The target is a MarR family winged helix-turn-helix transcriptional regulator from Actinomycetes. The site addressed here is mostly helical, with aromatic and aliphatic side chains lying among charged and polar ones.

Target sequence: MTASHHMDRNSFEWMRWIVWAQRKGGEEWFRKRELSPEQAFVLGYLLQNPGAIQRDIAQVSRTSAASVSSLLKGMERRGLIERRTGGEGDDRSKRVHLTRTARELIDGIEAAMAGVEEGILAPLDEAERASLHTLLAKITANLSQPTLDGACSEL

The starting design is a 90-residue minibinder: SEEEDEELSRMIQKLIAALDSFKPKSEDQADLRMWLAPQLLYTTVKFQRAKAAGGGGSSAARADVRSRLRSIASQFYGIEPDSEEIDRVL

The two are predicted to dock like this:
């Protein structure tokens, strides 16, 4: 048997797998709810801005009005949003509100997010978790800060 | 405070815009976006609940919301969460 047949026990391989598991948890959250990231962003926006018009939503997402219209139509078909008539001008006749169904869907997010973190850390007891936290803090304190400009979103 | 709530709301709105408009160029970037989206939605829900509760009893919740927003920005922009640079993107 050559060394190439043995499993690599490099700690950075494990850290990469942990990060991957965390990110797959986010993917699973979306899959279970049949939500796209774009739909989640609209939900978050409408929590902040009840009764927003389609134009406002399109400006935030920096996407075409047609793309936003299609997205909102899909959300409306699923009962996540409803459009209400304001009775004044065209813009106000298209006010978008979250439904009770959307609010109930969102209510489960806290338990789901806690479950992802707990599932990853489940093999560790409290003392081991505290030790891990301390060691990671020590390592990161020695690293150069990733100094990218504020407009950069590269990994 | 009302000024804090306005600030936190603005931070949430900026992160929504940034994550929504972001076009991943790699599988790692796409995975990060998939993870940060529910984190931001969760943080927004926590904020709305803290606002609805009002008063000093929700002071810890607001601090937690702020910390989570800075963490999301740190992960997305690749900058230190305690730096002034975070304040500029938020």
């Amino acid at each position: 048997m050559t060394a190439s047949h043995h499993m690599d026990r490099n700690s950075f391989e494990w850290m990469r797998w942990i990060v991957w598991a965390q990110r797959k948890g986010g993917e699973e959250w979306f899959r279970k709810r049949e939500l796209s990231p774009e739909q989640a962003f609209v939900l978050g926006y409408l929590l902040q801005n009840p009764g927003a018009i389609q134009r406002d939503i399109a400006q935030v997402s920096r996407t075409s009005a047609a793309s936003v219209s299609s997205l909102l139509k899909g959300m409306e078909r699923r009962g996540l949003i409803e459009r209400r008539t304001g009775g004044e001008g065209d813009d106000r006749s298209k006010r978008v509100h979250l439904t009770r169904t959307a609010r109930e869907l969102i209510d489960g997010i806290e338990a789901a997010m806690a479950g992802v973190e707990e599932g990853i850390l489940a093999p560790l007891d409290e003392a081991e978790r505290a030790s891990l936290h301390t060691l990671l803090a020590k390592i990161t304190a020695n690293l150069s800060q990733p100094t990218l400009d504020g407009a950069c979103s590269e990994l | 405070s009302e000024e804090e709530d306005e600030e936190l709301s603005r931070m949430i709105q900026k992160l929504i815009a940034a994550l929504d408009s972001f076009k991943p160029k790699s599988e790692d970037q796409a995975d990060l976006r998939m993870w940060l989206a529910p984190q931001l939605l969760y943080t927004t829900v926590k904020f709305q609940r803290a606002k609805a509760a009002g008063g000093g009893g929700s002071s810890a919740a607001r601090a937690d919301v702020r910390s989570r927003l800075r963490s999301i920005a740190s992960q997305f922009y690749g900058i230190e969460p305690d730096s002034e640079e975070i304040d500029r993107v938020l």

The binder meets the site with its first two helices. Helix 1 lies against target F41, Y45 and Q48, while helix 2 reaches from target R23 across F30 and L43 to D107 and E110. None of these binders has been made or assayed, so all structures and binding effects are computed predictions. Each candidate makes one or more swaps in the current lead, the best design so far, and is compared with it. Swaps always name binder residues.

Problem: How does the starting design fare with L41I in helix 2 and Y77S in helix 3?

Solution: The candidate ranks far worse and is dropped. Binder L41 originally nestles against target W29, L43 and I109, whereas binder Y77 only grazes target C152. The candidate cannot be placed reliably on the target. Disturbed packing at position 41 is a plausible cause, but the swaps are not separated.

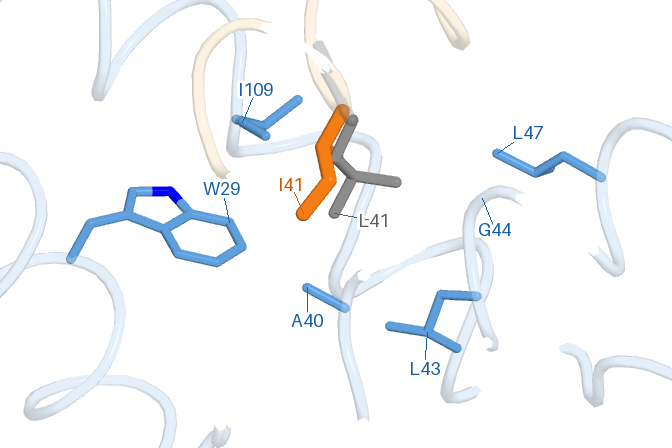
L41I is overlaid on the earlier pose, with the old side chain gray, the new one orange, and target residues including W29, L43 and I109 blue. Dashes in these pictures mark polar contacts in a single prediction; some don't hold up in repeat predictions, and the text doesn't count them.

Problem: What follows from T44K in helix 2?

Solution: It is predicted to weaken binding sharply and is discarded. The small threonine sits against target G44, L47 and Q48. With lysine no dependable pose emerges, probably because a long, charged side chain has no room so close to the target helix.

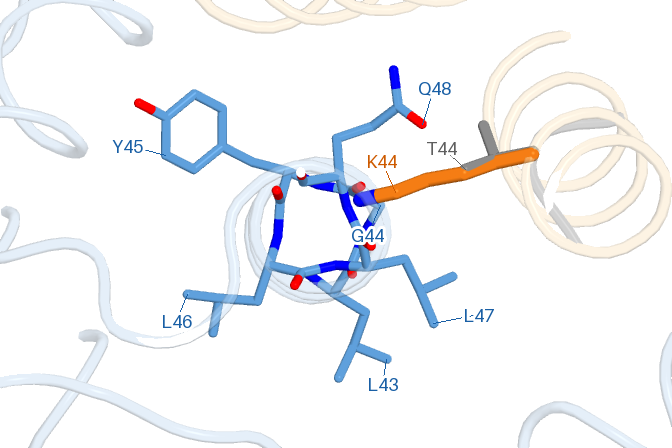
T44K is laid onto the earlier pose beside target G44, L47 and Q48.

Problem: Where does a candidate with Y42F in helix 2 and Y77W in helix 3 rank?

Solution: Far worse, leaving the current lead unchanged. Binder Y42 rests on target I109, E110 and M113, and the candidate's own contacts are too uncertain to describe. Either the missing hydroxyl at 42 or the larger ring at 77 could be responsible.

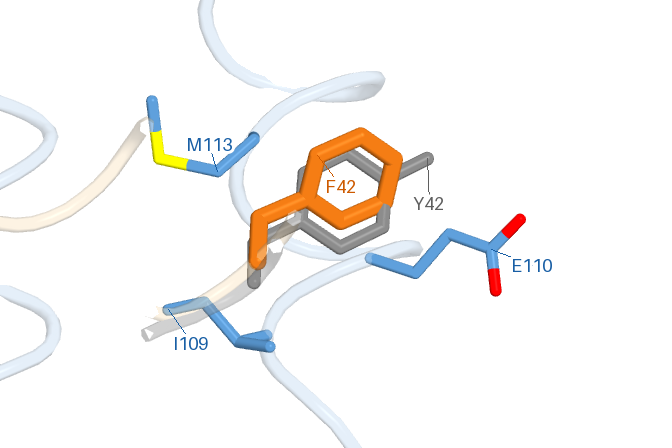
Y42F is shown with target I109, E110 and M113.

Problem: What does I16Y do in helix 1?

Solution: It comes out behind in the prediction and is not kept. Isoleucine touches target F41, G44 and Y45, and tyrosine loses the last of these. Elsewhere, binder V45 gains target E110, but binder W35 and T44 lose target Q22 and Q48, respectively. The ring seems to fit this surface less well than a compact, branched side chain.

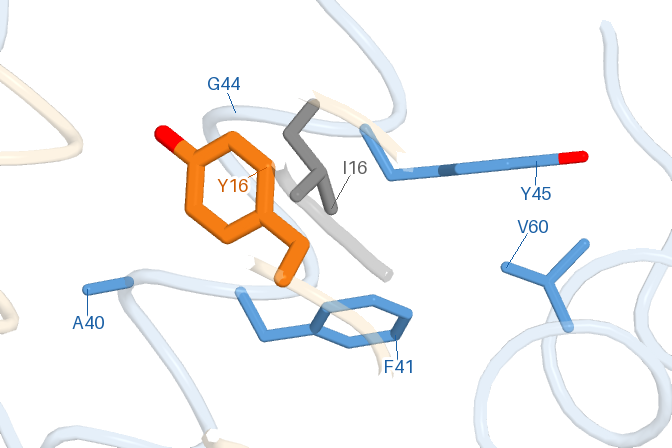
I16Y appears among target F41, G44 and Y45.

Problem: How do D28N and L41F, both in helix 2, affect the design?

Solution: The pair is predicted to weaken binding greatly and is set aside. In the current lead, D28 has a backbone hydrogen bond with target R23, and binder L41 lies among target W29, L43 and I109. No trustworthy pose is found after the swaps. Phenylalanine may crowd that hydrophobic patch, although D28N could also contribute.

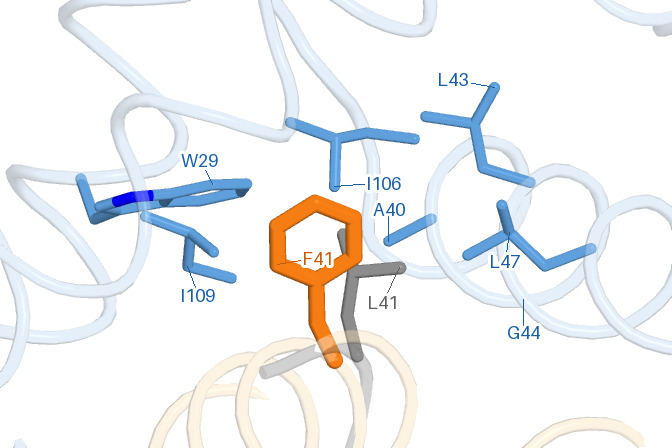
L41F is superimposed on the earlier pose near target W29, L43 and I109.

Problem: What is the effect of R49I in helix 2 with E80D in a loop?

Solution: This candidate falls far behind in the prediction, so the starting design remains the current lead. Binder R49 forms salt bridges with target D107 and E110, while binder E80 has no steady partner. The new binding mode is unresolved, but isoleucine cannot pair with acids, which makes R49I the likelier cause.

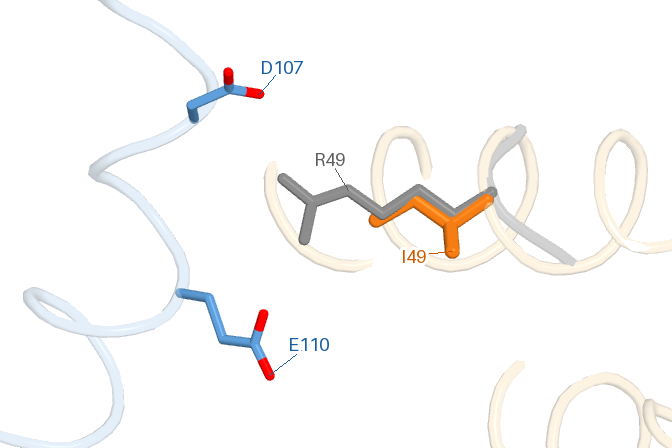
R49I is placed on the earlier pose next to target D107 and E110.

Problem: What happens with Q13N in helix 1 and P38I in helix 2?

Solution: The candidate ranks better and becomes the current lead. Binder Q13 only brushes target Y45 and N49, whereas asparagine rests against target Y45 and V60 and hydrogen-bonds to target Q48. At position 38, isoleucine keeps target F30 and M113 and trades W29 for I109. Binder A17 also reaches target R62. Replacing proline may steady the helix, but neither swap can be credited alone.

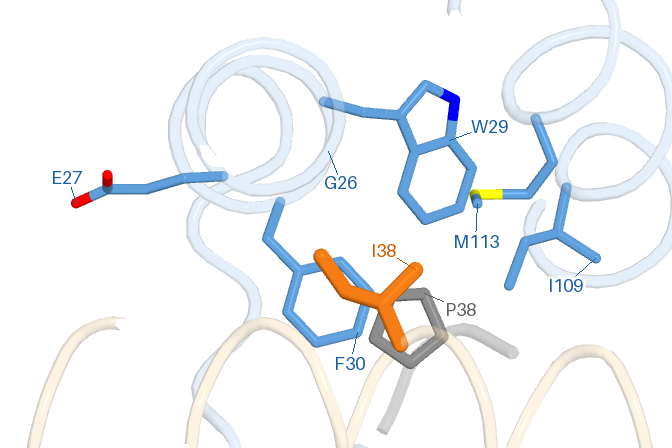
P38I is shown amid target W29, F30, I109 and M113.

Problem: How does the prediction respond to L19M in helix 1 and L32W in helix 2?

Solution: It stays about level, and neither swap is kept. Methionine touches target F41 just as leucine does, while tryptophan retains only a glancing contact with target R23. Binder L41 adds packing against target F30, and binder R49 against target E110, so gains and losses may cancel.

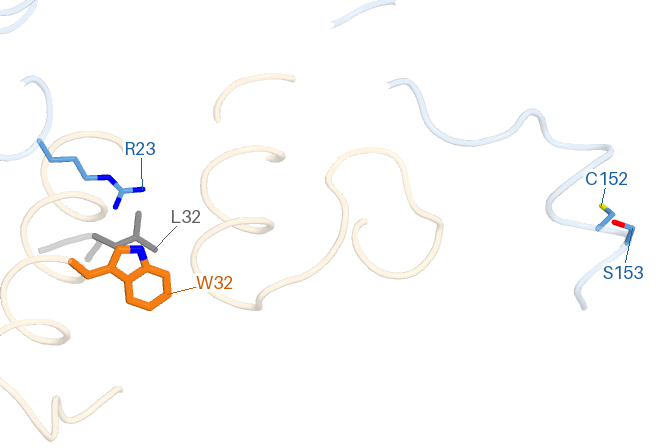
L32W is drawn with target R23, C152 and S153.

Problem: What does the loop swap I79W do?

Solution: The ranking is essentially unchanged, and the current lead stands. Isoleucine skims target Q145, and tryptophan finds no lasting contact. The pose shifts, bringing binder D31 and I38 onto target E27 and binder I16 onto target V60 in place of binder N13. Extra bulk apparently offers little without a surface to cover.

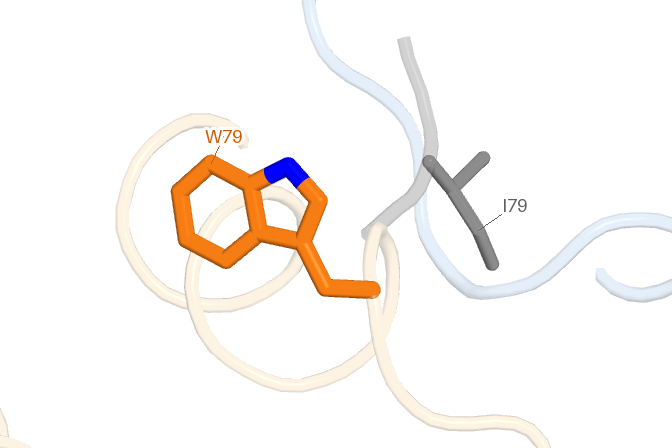
I79W is shown with the old binder laid onto the new pose and no target residue near enough to draw.

Problem: How does N13D in helix 1 fare together with R33K in helix 2?

Solution: The pair is predicted to weaken binding and is dropped. Aspartate keeps target Y45 and the hydrogen bond to target Q48, but loses V60. Lysine preserves the salt bridge to target E38 and adds packing on F41. Among other shifts, binder Q48 stops packing against target Q48. A charge at position 13 may be costly to shield from water, though the lysine could equally be at fault.

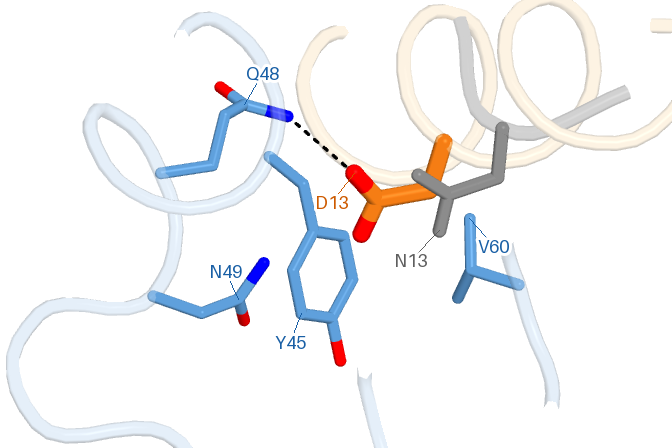
N13D appears beside target Y45, Q48 and V60.

Problem: Where does I16L in helix 1 leave the design?

Solution: It ranks worse, so isoleucine stays. Both isomers contact target F41 and Y45, but with leucine, nearby binder N13 loses its packing on target Y45. Taken with I16Y, this suggests that the shape of the side chain matters here as well as its hydrophobicity.

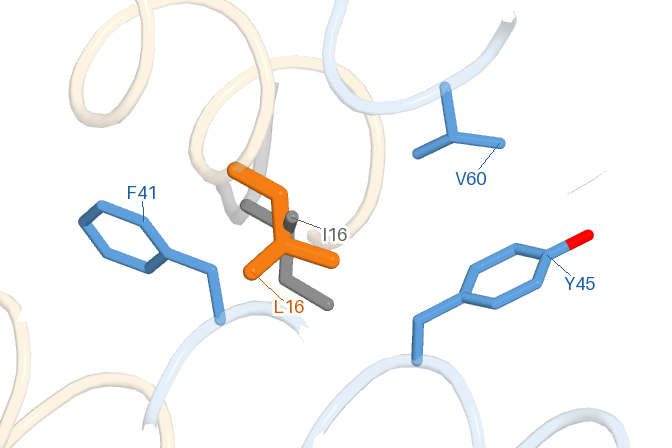
I16L is pictured against target F41, Y45 and V60.

Problem: What comes of M34F and V45I in helix 2?

Solution: The candidate comes out ahead in the prediction, and both swaps enter the current lead. Phenylalanine keeps methionine's contacts with target E27, F30 and P37 and adds R31. Valine at 45 hardly reaches the target, whereas isoleucine settles on target I106, I109 and E110. Binder L41 and Y42 give up target I109, and the leucine gains target F30 and A40. The larger side chains probably fill the interface more fully, though their separate shares are unknown.

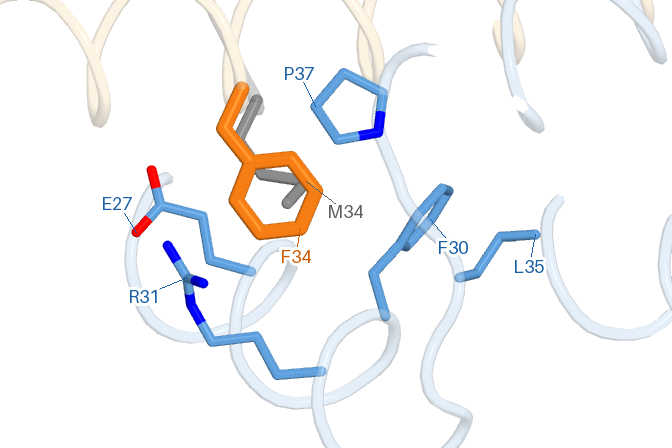
M34F is shown with target E27, F30, R31 and P37.

Problem: How does L41I in helix 2 perform alongside the loop swap I79T?

Solution: The pair ranks far worse and is discarded. Isoleucine keeps target A40 and picks up I109, but loses F30 and L43. Position 79 leaves target L155 and merely grazes Q145. The binder shifts, and although new contacts form, its R33 loses the salt bridge to target E38. Both candidates carrying L41I fare badly, suggesting that branching near the backbone suits this spot poorly, but neither isolates the swap.

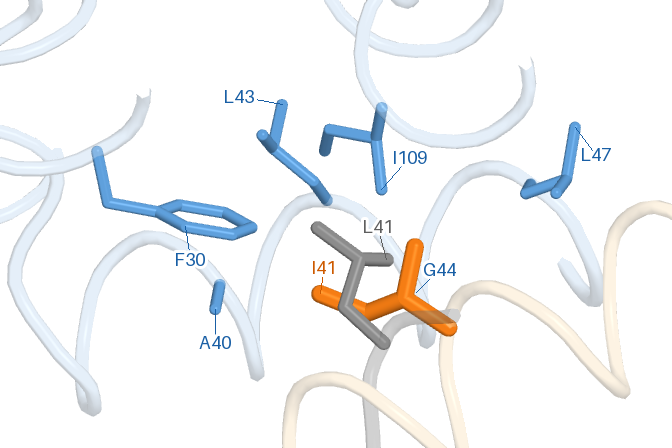
L41I is seen among target F30, A40, L43 and I109.

Problem: What is the effect of D20F in helix 1?

Solution: It is predicted to strengthen binding and is carried forward. Aspartate touches target F41 and S61 but holds its negative charge close to target E38. Phenylalanine keeps F41 and S61 and also packs against target E38, V42 and L71. Binder S21 gains target R62, while binder I16 loses target F41. The benefit likely comes from both removing repulsion and covering hydrophobic surface.

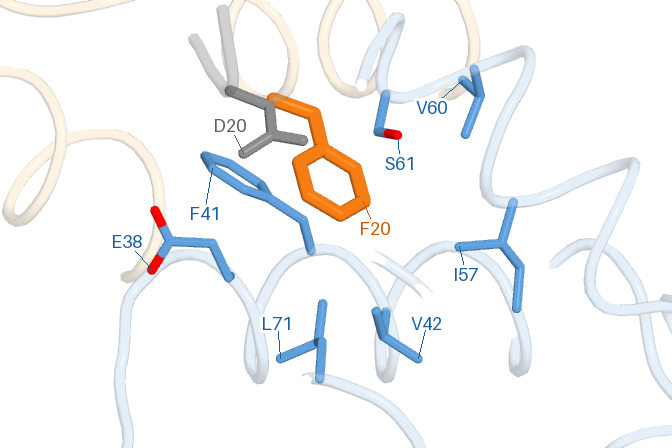
D20F is surrounded by target E38, F41, V42, S61 and L71.

Problem: How do N13Q in helix 1 and R49H in helix 2 compare with the current lead?

Solution: They come out about even in the prediction and are not adopted. Asparagine makes only faint contacts in the current lead, and glutamine packs against target Y45. Histidine replaces arginine's salt bridges to target D107 and E110 with a hydrogen bond to E110. A polar partner may suffice at 49, or the swaps may offset each other.

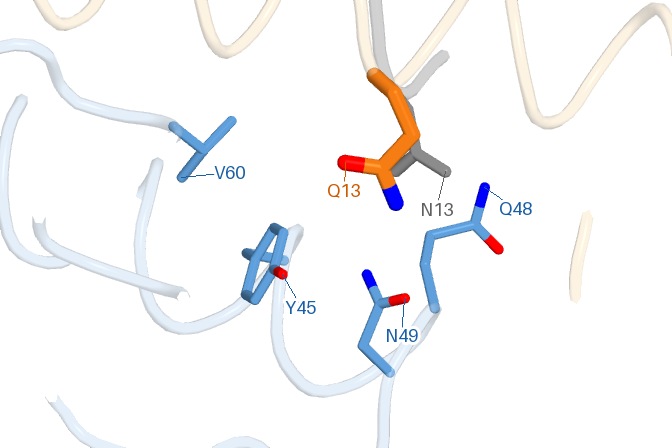
N13Q is drawn near target Y45, Q48, N49 and V60.

Problem: What does I38L do in helix 2?

Solution: Predicted binding hardly changes, and isoleucine is retained. Isoleucine lies on target E27 and F30, while leucine meets target W29, I109 and M113 in a shifted pose. Helix 1 also exchanges some contacts, with binder F20 losing target V42 and gaining T63. This patch seems broad enough to take either isomer.

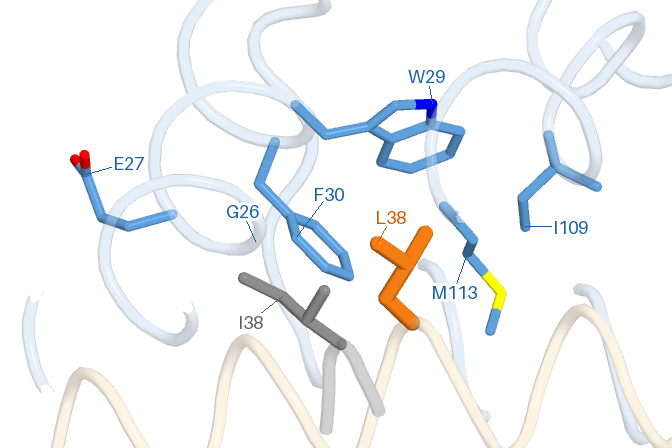
I38L appears with target E27, W29, F30, I109 and M113.

Problem: How does L41M in helix 2 fare?

Solution: It comes out behind in the prediction and is not kept. Methionine holds on to target A40, L43 and I109 but loses F30. Binder F20 also loses target V42, and binder S9 its backbone hydrogen bond with target Q48, despite new contacts with target L148 elsewhere. This lone swap supports the inference that leucine's shape fits the pocket best among the residues tried.

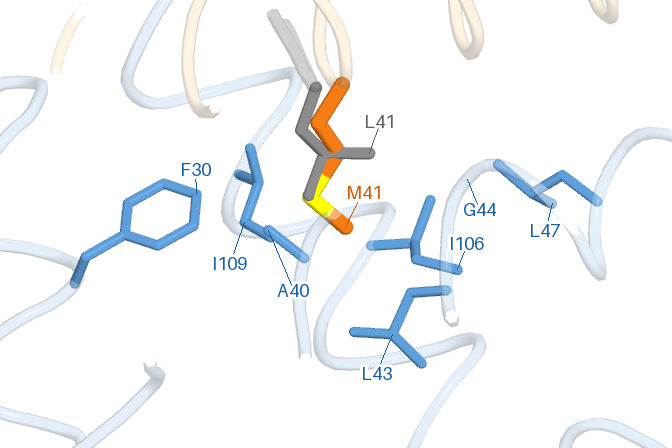
L41M is shown amid target F30, A40, L43 and I109.

The best design overall carries Q13N, D20F, M34F, P38I and V45I. It ranks far better than the starting design, and its interface is predicted with confidence.

Final sequence: SEEEDEELSRMINKLIAALFSFKPKSEDQADLRFWLAIQLLYTTIKFQRAKAAGGGGSSAARADVRSRLRSIASQFYGIEPDSEEIDRVL

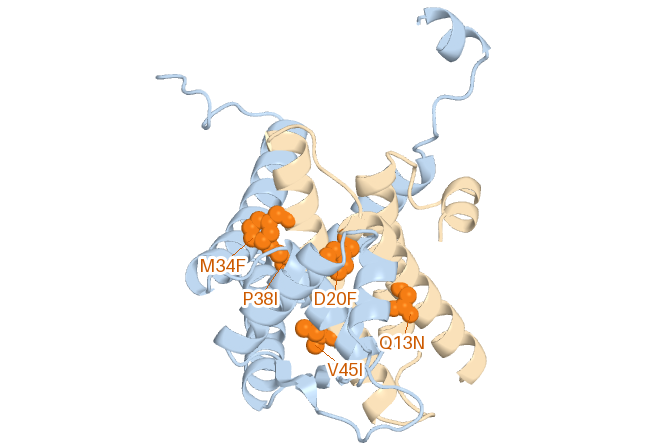
The whole final complex is shown with the target pale blue, the binder pale orange, and the side chains that differ from the start as orange spheres.

Against this target, the predictions favor a closely fitted hydrophobic face on helix 2. Binder position 41 prefers leucine, set among target F30, A40, L43 and I109, and position 38 accepts isoleucine or leucine. Phenylalanine at 34 and isoleucine at 45 are favored as a pair. On helix 1, the preferences are isoleucine at 16, beside target Y45, and phenylalanine at 20, against target F41, V42 and L71. Polar contacts border this core in the model: binder R33 pairs with target E38, binder S9 and Q48 hydrogen-bond to target Q48, and binder R49 meets target D107 and E110, where histidine may also serve.

The predictions argue against an acid at 20, lysine in place of the small threonine at 44, leucine or tyrosine at 16, and methionine at 41. Isoleucine or phenylalanine at 41, phenylalanine in place of tyrosine at 42, and isoleucine at 49 also look risky, though that evidence comes only from paired swaps. Added bulk at the edge of the interface, as at 32 or 79, brings no evident predicted gain.